A phenylalanine near the N-terminus of the target lies against a cluster of aromatic side chains from the binder. The target is a DNA-binding helix-turn-helix protein from Mageeibacillus indolicus, and the binder is a three-helix minibinder of 76 residues.

Target sequence: MGRNKLSDFDKHLRREIATNLNYLMKDMTQKQLSELTGIPASTLSGYLSFRSTPNAEQIKRIAEALNVDHKDIDPRSKSSEEEHEELTKLLEHKFAFDLAIKTTVKLMCELNSVGRQLVLQQAQLLKLTGRYDVCSLMRQDQSE

Starting binder sequence: SLERMKMTIFMLLQLLAADPEASDNERGVTQQLMNQFNDLVANGASEEQFRELFDTVLYFYKFAQEGQRERRRARQ

In silico complex, binder last:
């Protein structure tokens, strides 16, 4: 039991996987699937009854045994390379005002959590001053 | 490329973390995913591992968007 509670997201994912598995098994029994995958029948029962979530390796074994694509079981895997690329372009556009923004994001990806927090704190300080806002009605470059 | 994928995952996680309409559950999942990203970066993880995280983050983003849309409708 412990303190490990499933989020609503984790429960949703588990339910979708189990729903897909139940549909794809059709007439195959859990014992038959156990023999084909090497996964104990009691473990498979847990997946099919919403009690546990198979990992990526177990999903691949089950897909092979059922002669389906792992994407038919795992809804996370349905995204295409084209979809990844489209999202990437949108996010790069959203953050691509200038080179400094892109470089800052790239550098933050290479920092640990403490380093990223320090960068965030500096950005928050600059924002609080109001002097560096992109659009400011009170900003006057000529006034200094 | 792998660096571009890392940047994309990070940017998406920042948008999720900054969303003022995120529920407590969504904030918790966002933090878990950020922790996973940090672990992958620290351990020099493979492209396959980052791709799996990208897929999970994208799926979660879609889940979070549906939840927010439903909450907005309930407020009408």
């Amino acid at each position: 039991m412990g303190r490990n509670k499933l989020s609503d997201f984790d429960k949703h994912l588990r339910r979708e996987i189990a729903t897909n598995l139940n549909y794809l098994m059709k007439d195959m029994t859990q014992k038959q699937l156990s023999e084909l995958t090497g996964i104990p029948a009691s473990t498979l029962s847990g997946y099919l009854s919403f009690r546990s979530t198979p990992n990526a390796e177990q999903i691949k074994r089950i897909a092979e045994a059922l002669n389906v694509d792992h994407k038919d079981i795992d809804p996370r895997s349905k995204s295409s390379e084209e979809e990844h690329e489209e999202l990437t372009k949108l996010l790069e556009h959203k953050f691509a005002f200038d080179l400094a923004i892109k470089t800052t994001v790239k550098l933050m990806c290479e920092l640990n959590s403490v380093g990223r927090q320090l960068v965030l704190q500096q950005a928050q300080l600059l924002k609080l001053t109001g002097r560096y806002d992109v659009c400011s009605l009170m900003r006057q470059d000529q006034s200094e | 490329s792998l660096e571009r994928m890392k940047m994309t995952i990070f940017m998406l996680l920042q948008l999720l973390a900054a969303d003022p309409e995120a529920s407590d559950n969504e904030r918790g999942v966002t933090q878990q995913l950020m922790n996973q990203f940090n672990d992958l970066v620290a351990n020099g993880a493979s492209e396959e591992q980052f791709r799996e995280l990208f897929d999970t983050v994208l799926y979660f983003y879609k889940f979070a968007q549906e939840g927010q849309r439903e909450r907005r409708r309930a407020r009408q």

That phenylalanine, target F9, is met by V29 from binder helix 2 and by Y59, F60 and F63 from helix 3. Helix 3 also reaches target R76, E83 and H84, while helix 1 runs past target T88, L91, F95 and V105. All structures here are predicted, and every effect on binding is inferred from their computed interface scores, not measured. Each mutant is made from the parent sequence, meaning the best design so far, and is compared with it.

T8H is strongly disfavored by the calculation. In helix 1, the threonine rests against target T88 and hydrogen bonds to it. Histidine still touches T88, but its hydrogen bond goes to target E92. Binder R4 loses its salt bridge to target E85 and its packing with T88, and binder M7 leaves target K106. The larger ring seems to disturb the seating of the helix, and new packing of binder L58 against target H84 and L87 does not compensate.

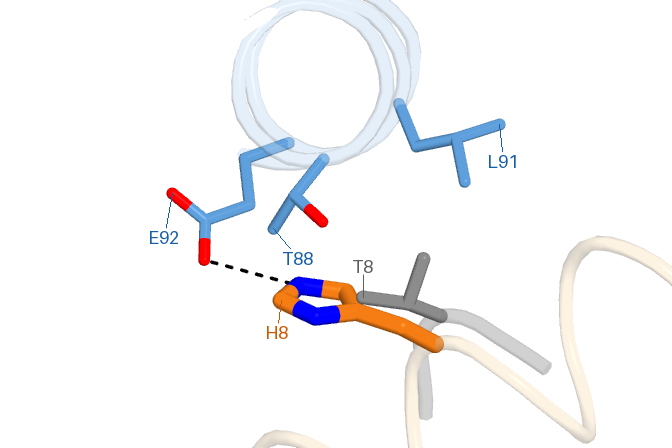
T8H beside target T88, L91 and E92, with the old side chain in gray, the new one in orange and target residues in blue. The close-ups each come from a single predicted structure, whose polar contacts are dashed; the text follows the consensus of the predictions, so the two can differ.

The double mutant K6L/F60V is far inferior by the score. Binder K6 only grazes target C109, whereas F60 lies against target F9, and with both replaced the binder cannot be placed reliably. Loss of the aromatic contact is a plausible cause, although the effects of the two replacements cannot be separated.

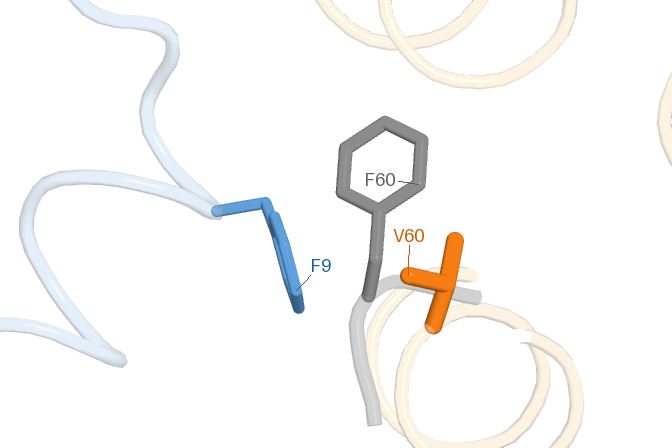
The F60V replacement next to target F9.

F63L is predicted to diminish binding sharply. The phenylalanine spans target D8, F9 and H12, while leucine reaches only F9. Binder T56 gains a hydrogen bond to target R76, but the polar links from binder N25, E48 and D55 to target D8, K60 and S79, respectively, disappear. Hydrophobic character alone appears insufficient here, perhaps because it takes a broad, flat ring to cover this stretch of target helix.

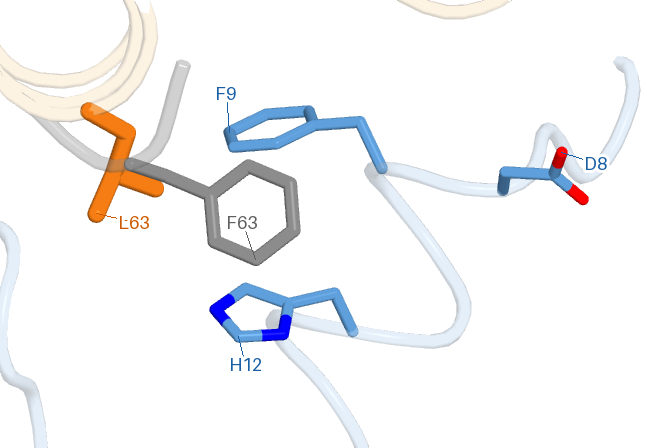
F63L with target D8, F9 and H12.

L12K is predicted to destabilize the complex severely. Binder L12 makes only glancing contact with target L87 and L91, yet the lysine mutant has no dependable binding mode. A charge beside these leucines may be costly to desolvate, or the replacement may upset the binder's own packing.

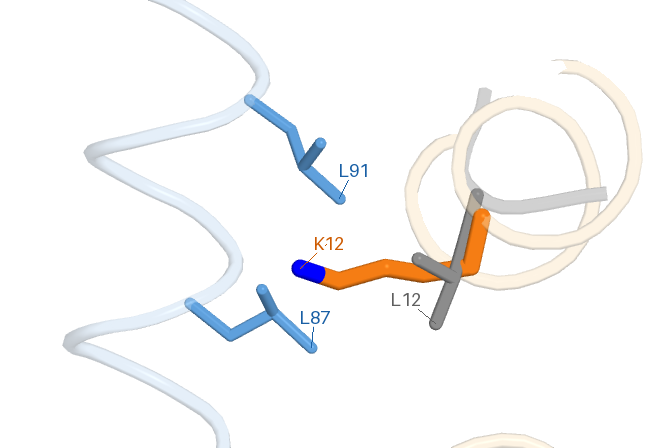
L12K near target L87 and L91, with the mutant superimposed on the parent's pose.

By the score, L58K/Y59L is greatly inferior to the parent sequence. Binder L58 leans on target E83. Y59 nestles among target F9, H12, L13, P75 and R76, and hydrogen bonds to H12 and E16. Leucine cannot supply those bonds, and although lysine could in principle pair with E83, no convincing complex emerges. Either replacement could be responsible.

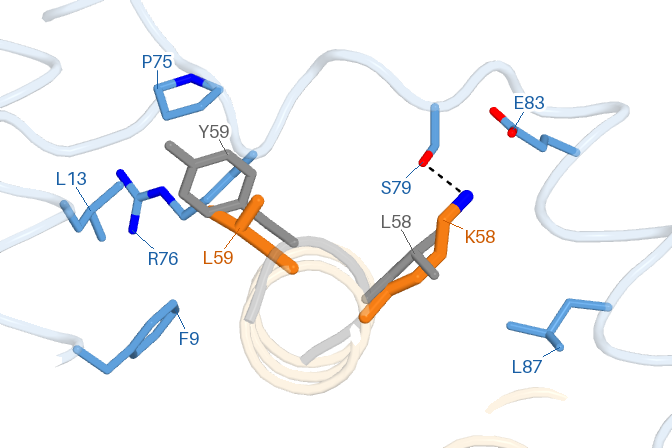
L58K and Y59L among target F9, L13, P75, R76, S79, E83 and L87.

The calculation heavily disfavors F10W/M11K. In the parent, binder F10 contacts target V105, M108, C109 and R116, while M11 lies against target L91, F95 and V105. The mutant's position on the target is uncertain, so its contacts cannot be read. Lysine probably suits the nonpolar patch poorly, and the bulk of tryptophan may add strain.

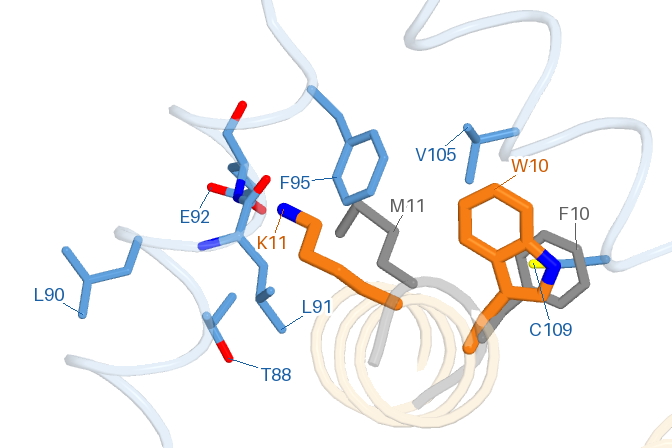
F10W and M11K overlaid on the parent's pose, with target residues including L91, F95, V105 and C109.

For K62Y, the prediction is greatly diminished binding. The lysine in helix 3 forms a salt bridge with target E83, which neutral tyrosine cannot reproduce, and the mutant yields no trustworthy arrangement of the two chains. As this is a single replacement, it suggests that the charge pair matters, or that a rigid ring fits badly in its place.

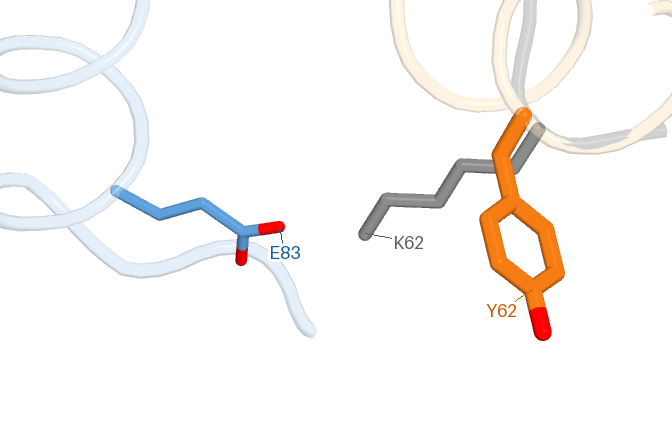
K62Y and target E83, with the mutant placed in the parent's pose.

E48Y/F60W comes out far inferior by the score. Binder E48 forms a salt bridge with target K60, whereas the tyrosine finds no lasting partner. Tryptophan at binder position 60 keeps the packing against target F9, while binder M7 loses touch with target K106. The missing salt bridge is the most visible change, but the larger ring may carry a cost of its own.

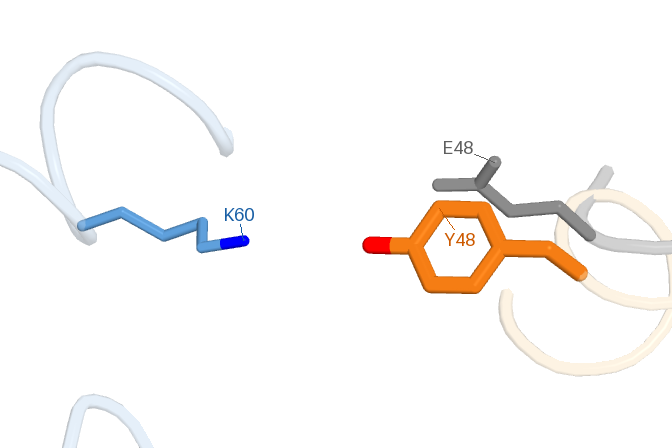
The E48Y replacement beside target K60.

R4K/F60A is predicted to destabilize the complex greatly. Binder R4 forms salt bridges with target E85 and E92 and lies across T88. Lysine keeps the charge but lacks the broad guanidinium group that can help span two acids, and alanine removes the ring that meets target F9. The mutant is not docked with any certainty, and the blame cannot be assigned to one replacement.

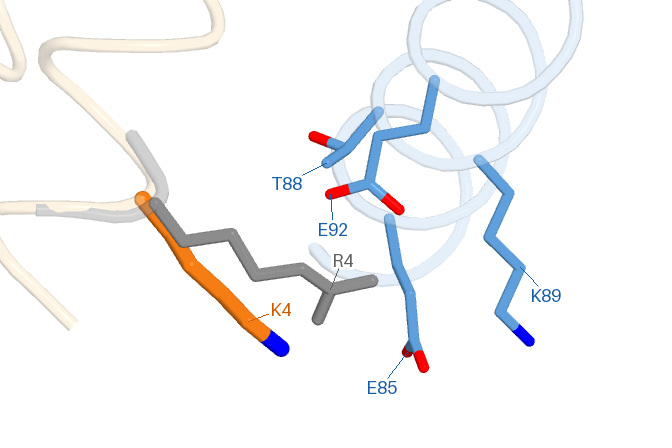
R4K with target E85, T88, K89 and E92.

F60G, made alone, is strongly disfavored by the calculation. Glycine leaves no side chain to meet target F9, and no reliable complex is found. Binder position 60 is therefore sensitive in its own right. Lost packing is a likely reason, possibly compounded by the tendency of glycine to loosen a helix.

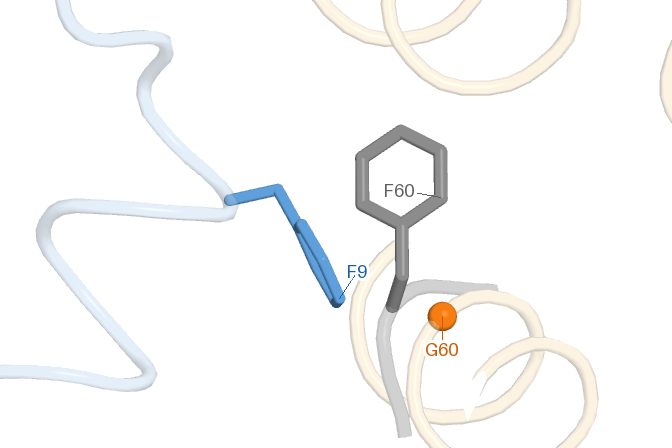
F60G opposite target F9.

The mutant L12K/F60L is much inferior by the score. It again puts a charge near target L87 and L91, and it exchanges the ring against target F9 for an aliphatic side chain. Its placement is unresolved. Since L12K alone has the same effect, this says little about leucine at binder position 60.

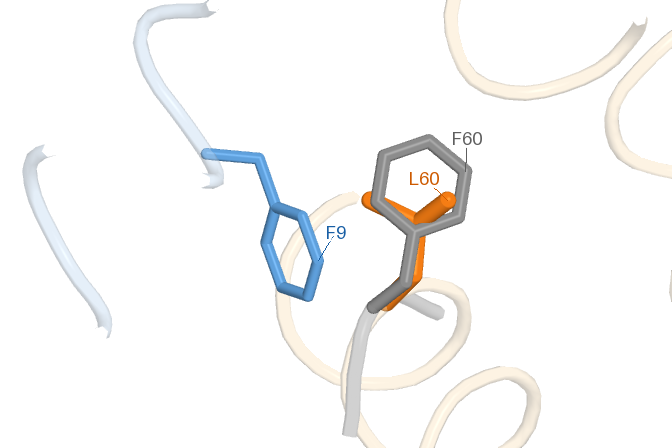
F60L beside target F9, with the mutant superimposed on the parent's pose.

F10V/Y59M is predicted to diminish binding, though less drastically than the preceding mutants. Valine keeps no steady hold on the patch around target V105 and C109 that binder F10 covers. Methionine preserves the tyrosine's packing with target F9, L13, P75 and R76, but gives up the contact with H12 and the hydrogen bonds to H12 and E16. Binder M7, N25 and N38 also lose their links to target K106, D8 and R116, respectively. A flexible nonpolar chain apparently fills part of the tyrosine's site, though the separate cost of each replacement is unknown.

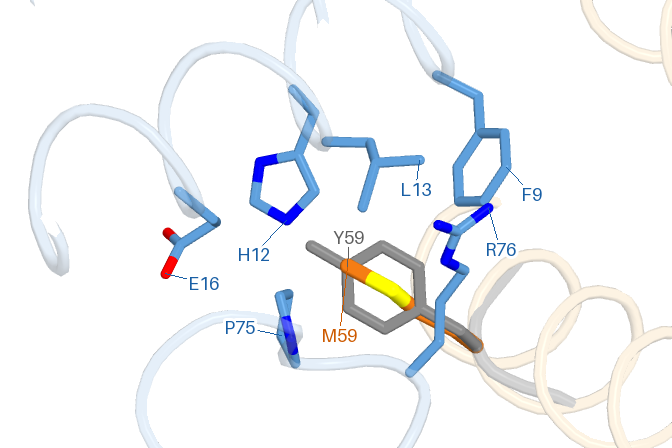
Y59M surrounded by target F9, H12, L13, E16, P75 and R76.

F63W is predicted to boost binding, and this mutant becomes the parent sequence. Tryptophan lies against target D8, F9 and H12, just as phenylalanine does. Elsewhere, binder T56 gains a hydrogen bond to target R76, and binder Y59 loses its bond to target E16. The T56 bond also appears with the disfavored F63L, so it is unlikely to explain the gain alone. Leucine, phenylalanine and tryptophan rank in order of increasing size, which suggests that this surface rewards a broad aromatic face.

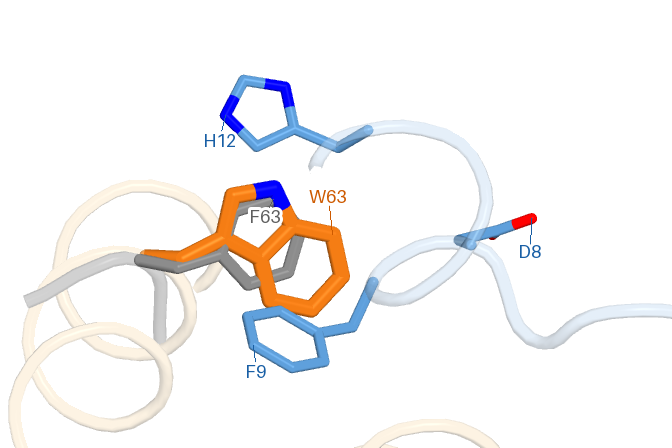
F63W with target D8, F9 and H12.

On the parent carrying W63, E3M/V29L is heavily disfavored by the calculation. In this parent, binder E3 forms a salt bridge with target K106, which methionine exchanges for packing against target K106 and E110. Leucine at binder position 29 retains the valine's contact with target F9 and adds target S7. The extra packing may be a poor trade for the charge pair, or leucine may crowd the cluster around F9.

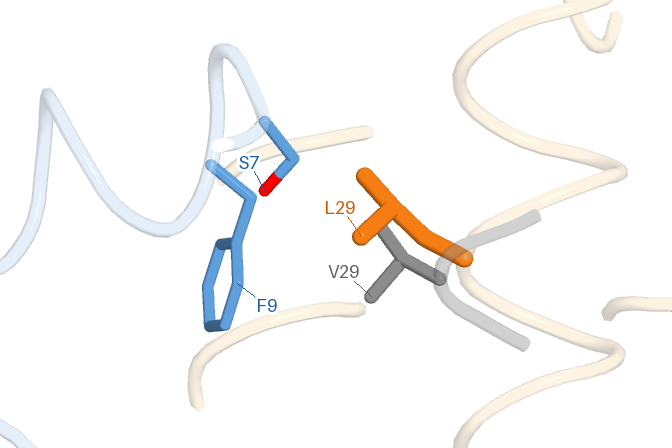
The V29L replacement near target S7 and F9.

N25D/F37Y is superior by the score, and both replacements join W63 in the parent sequence. Binder N25 hydrogen bonds to target D8, while the aspartate sits against target S7 and D8 and bonds to the D8 backbone. Binder F37 merely brushes target C109 and R116, and the tyrosine has no persistent target contact. A carboxylate suits the exposed backbone amides at the start of a helix, where D8 lies, and this may outweigh the nearby like charge of D8 itself. Neither replacement is tested alone, so the credit belongs to the pair.

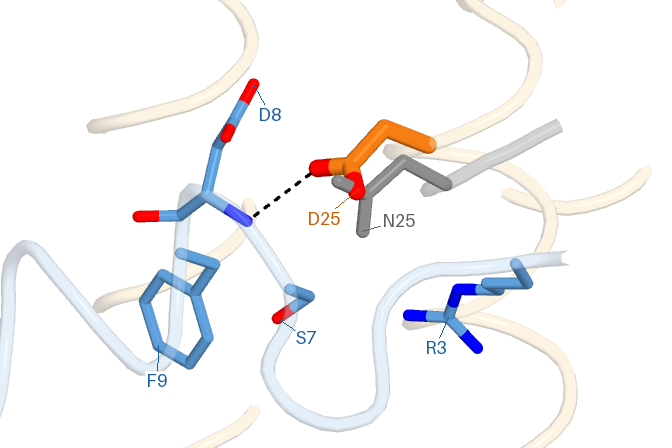
N25D with target R3, S7, D8 and F9.

F60N, made on this new parent, is predicted to destabilize the complex substantially. Asparagine still touches target F9, and binder Y59 regains its hydrogen bond to target E16, but the salt bridge from binder E48 to target K60 is lost. A small polar amide is probably a poor substitute for a phenyl ring against F9, even when the contact persists.

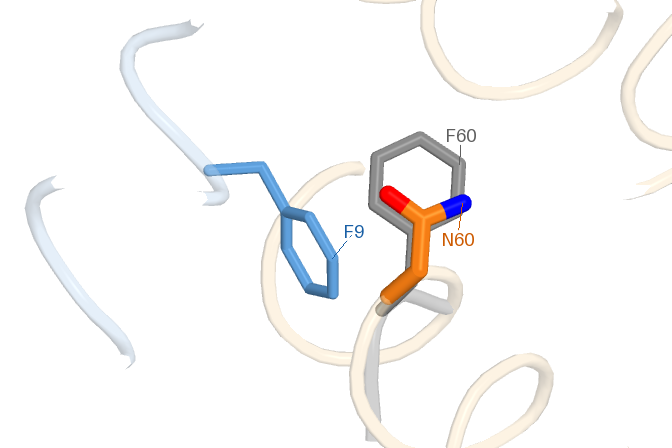
F60N next to target F9.

The best design overall is N25D/F37Y/F63W, which is far superior to the starting sequence by the score and has a confidently predicted interface.

Final binder sequence: SLERMKMTIFMLLQLLAADPEASDDERGVTQQLMNQYNDLVANGASEEQFRELFDTVLYFYKWAQEGQRERRRARQ

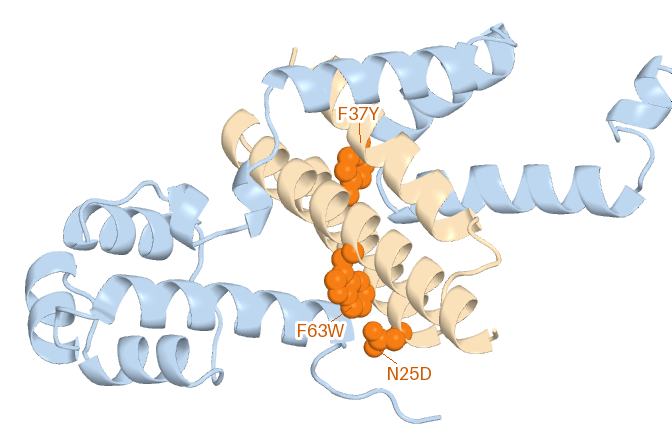
The whole final complex, with the target in pale blue, the binder in pale orange and the side chains introduced by N25D, F37Y and F63W as orange spheres.

The predictions favor a binder that surrounds target F9 and H12 with aromatic side chains from helix 3: tyrosine at position 59, phenylalanine at 60 and tryptophan at 63. Single replacements support the choices at 60 and 63, while the case for 59 rests on its contacts and on double mutants. Every mutant that alters binder F60 is disfavored, including a double mutant with tryptophan there, so the benefit of a larger ring at 63 should not be assumed elsewhere. In helix 2, the calculation prefers aspartate at 25, against the backbone of target D8, together with tyrosine at 37.

Along helix 1, the favored designs keep nonpolar F10, M11 and L15 against the surface formed by target L91, F95, V105 and C109, and a small hydrogen-bonding threonine at position 8 against target T88. They also keep complementary charges, with binder R4 facing target E85 and E92, binder E48 facing target K60, and binder K62 facing target E83. Of these charged positions, only 62 is tested alone. The predictions argue against shrinking the aromatic cluster, placing lysine beside the target's leucines, putting a bulky ring at binder position 8, and trading salt bridges for neutral side chains.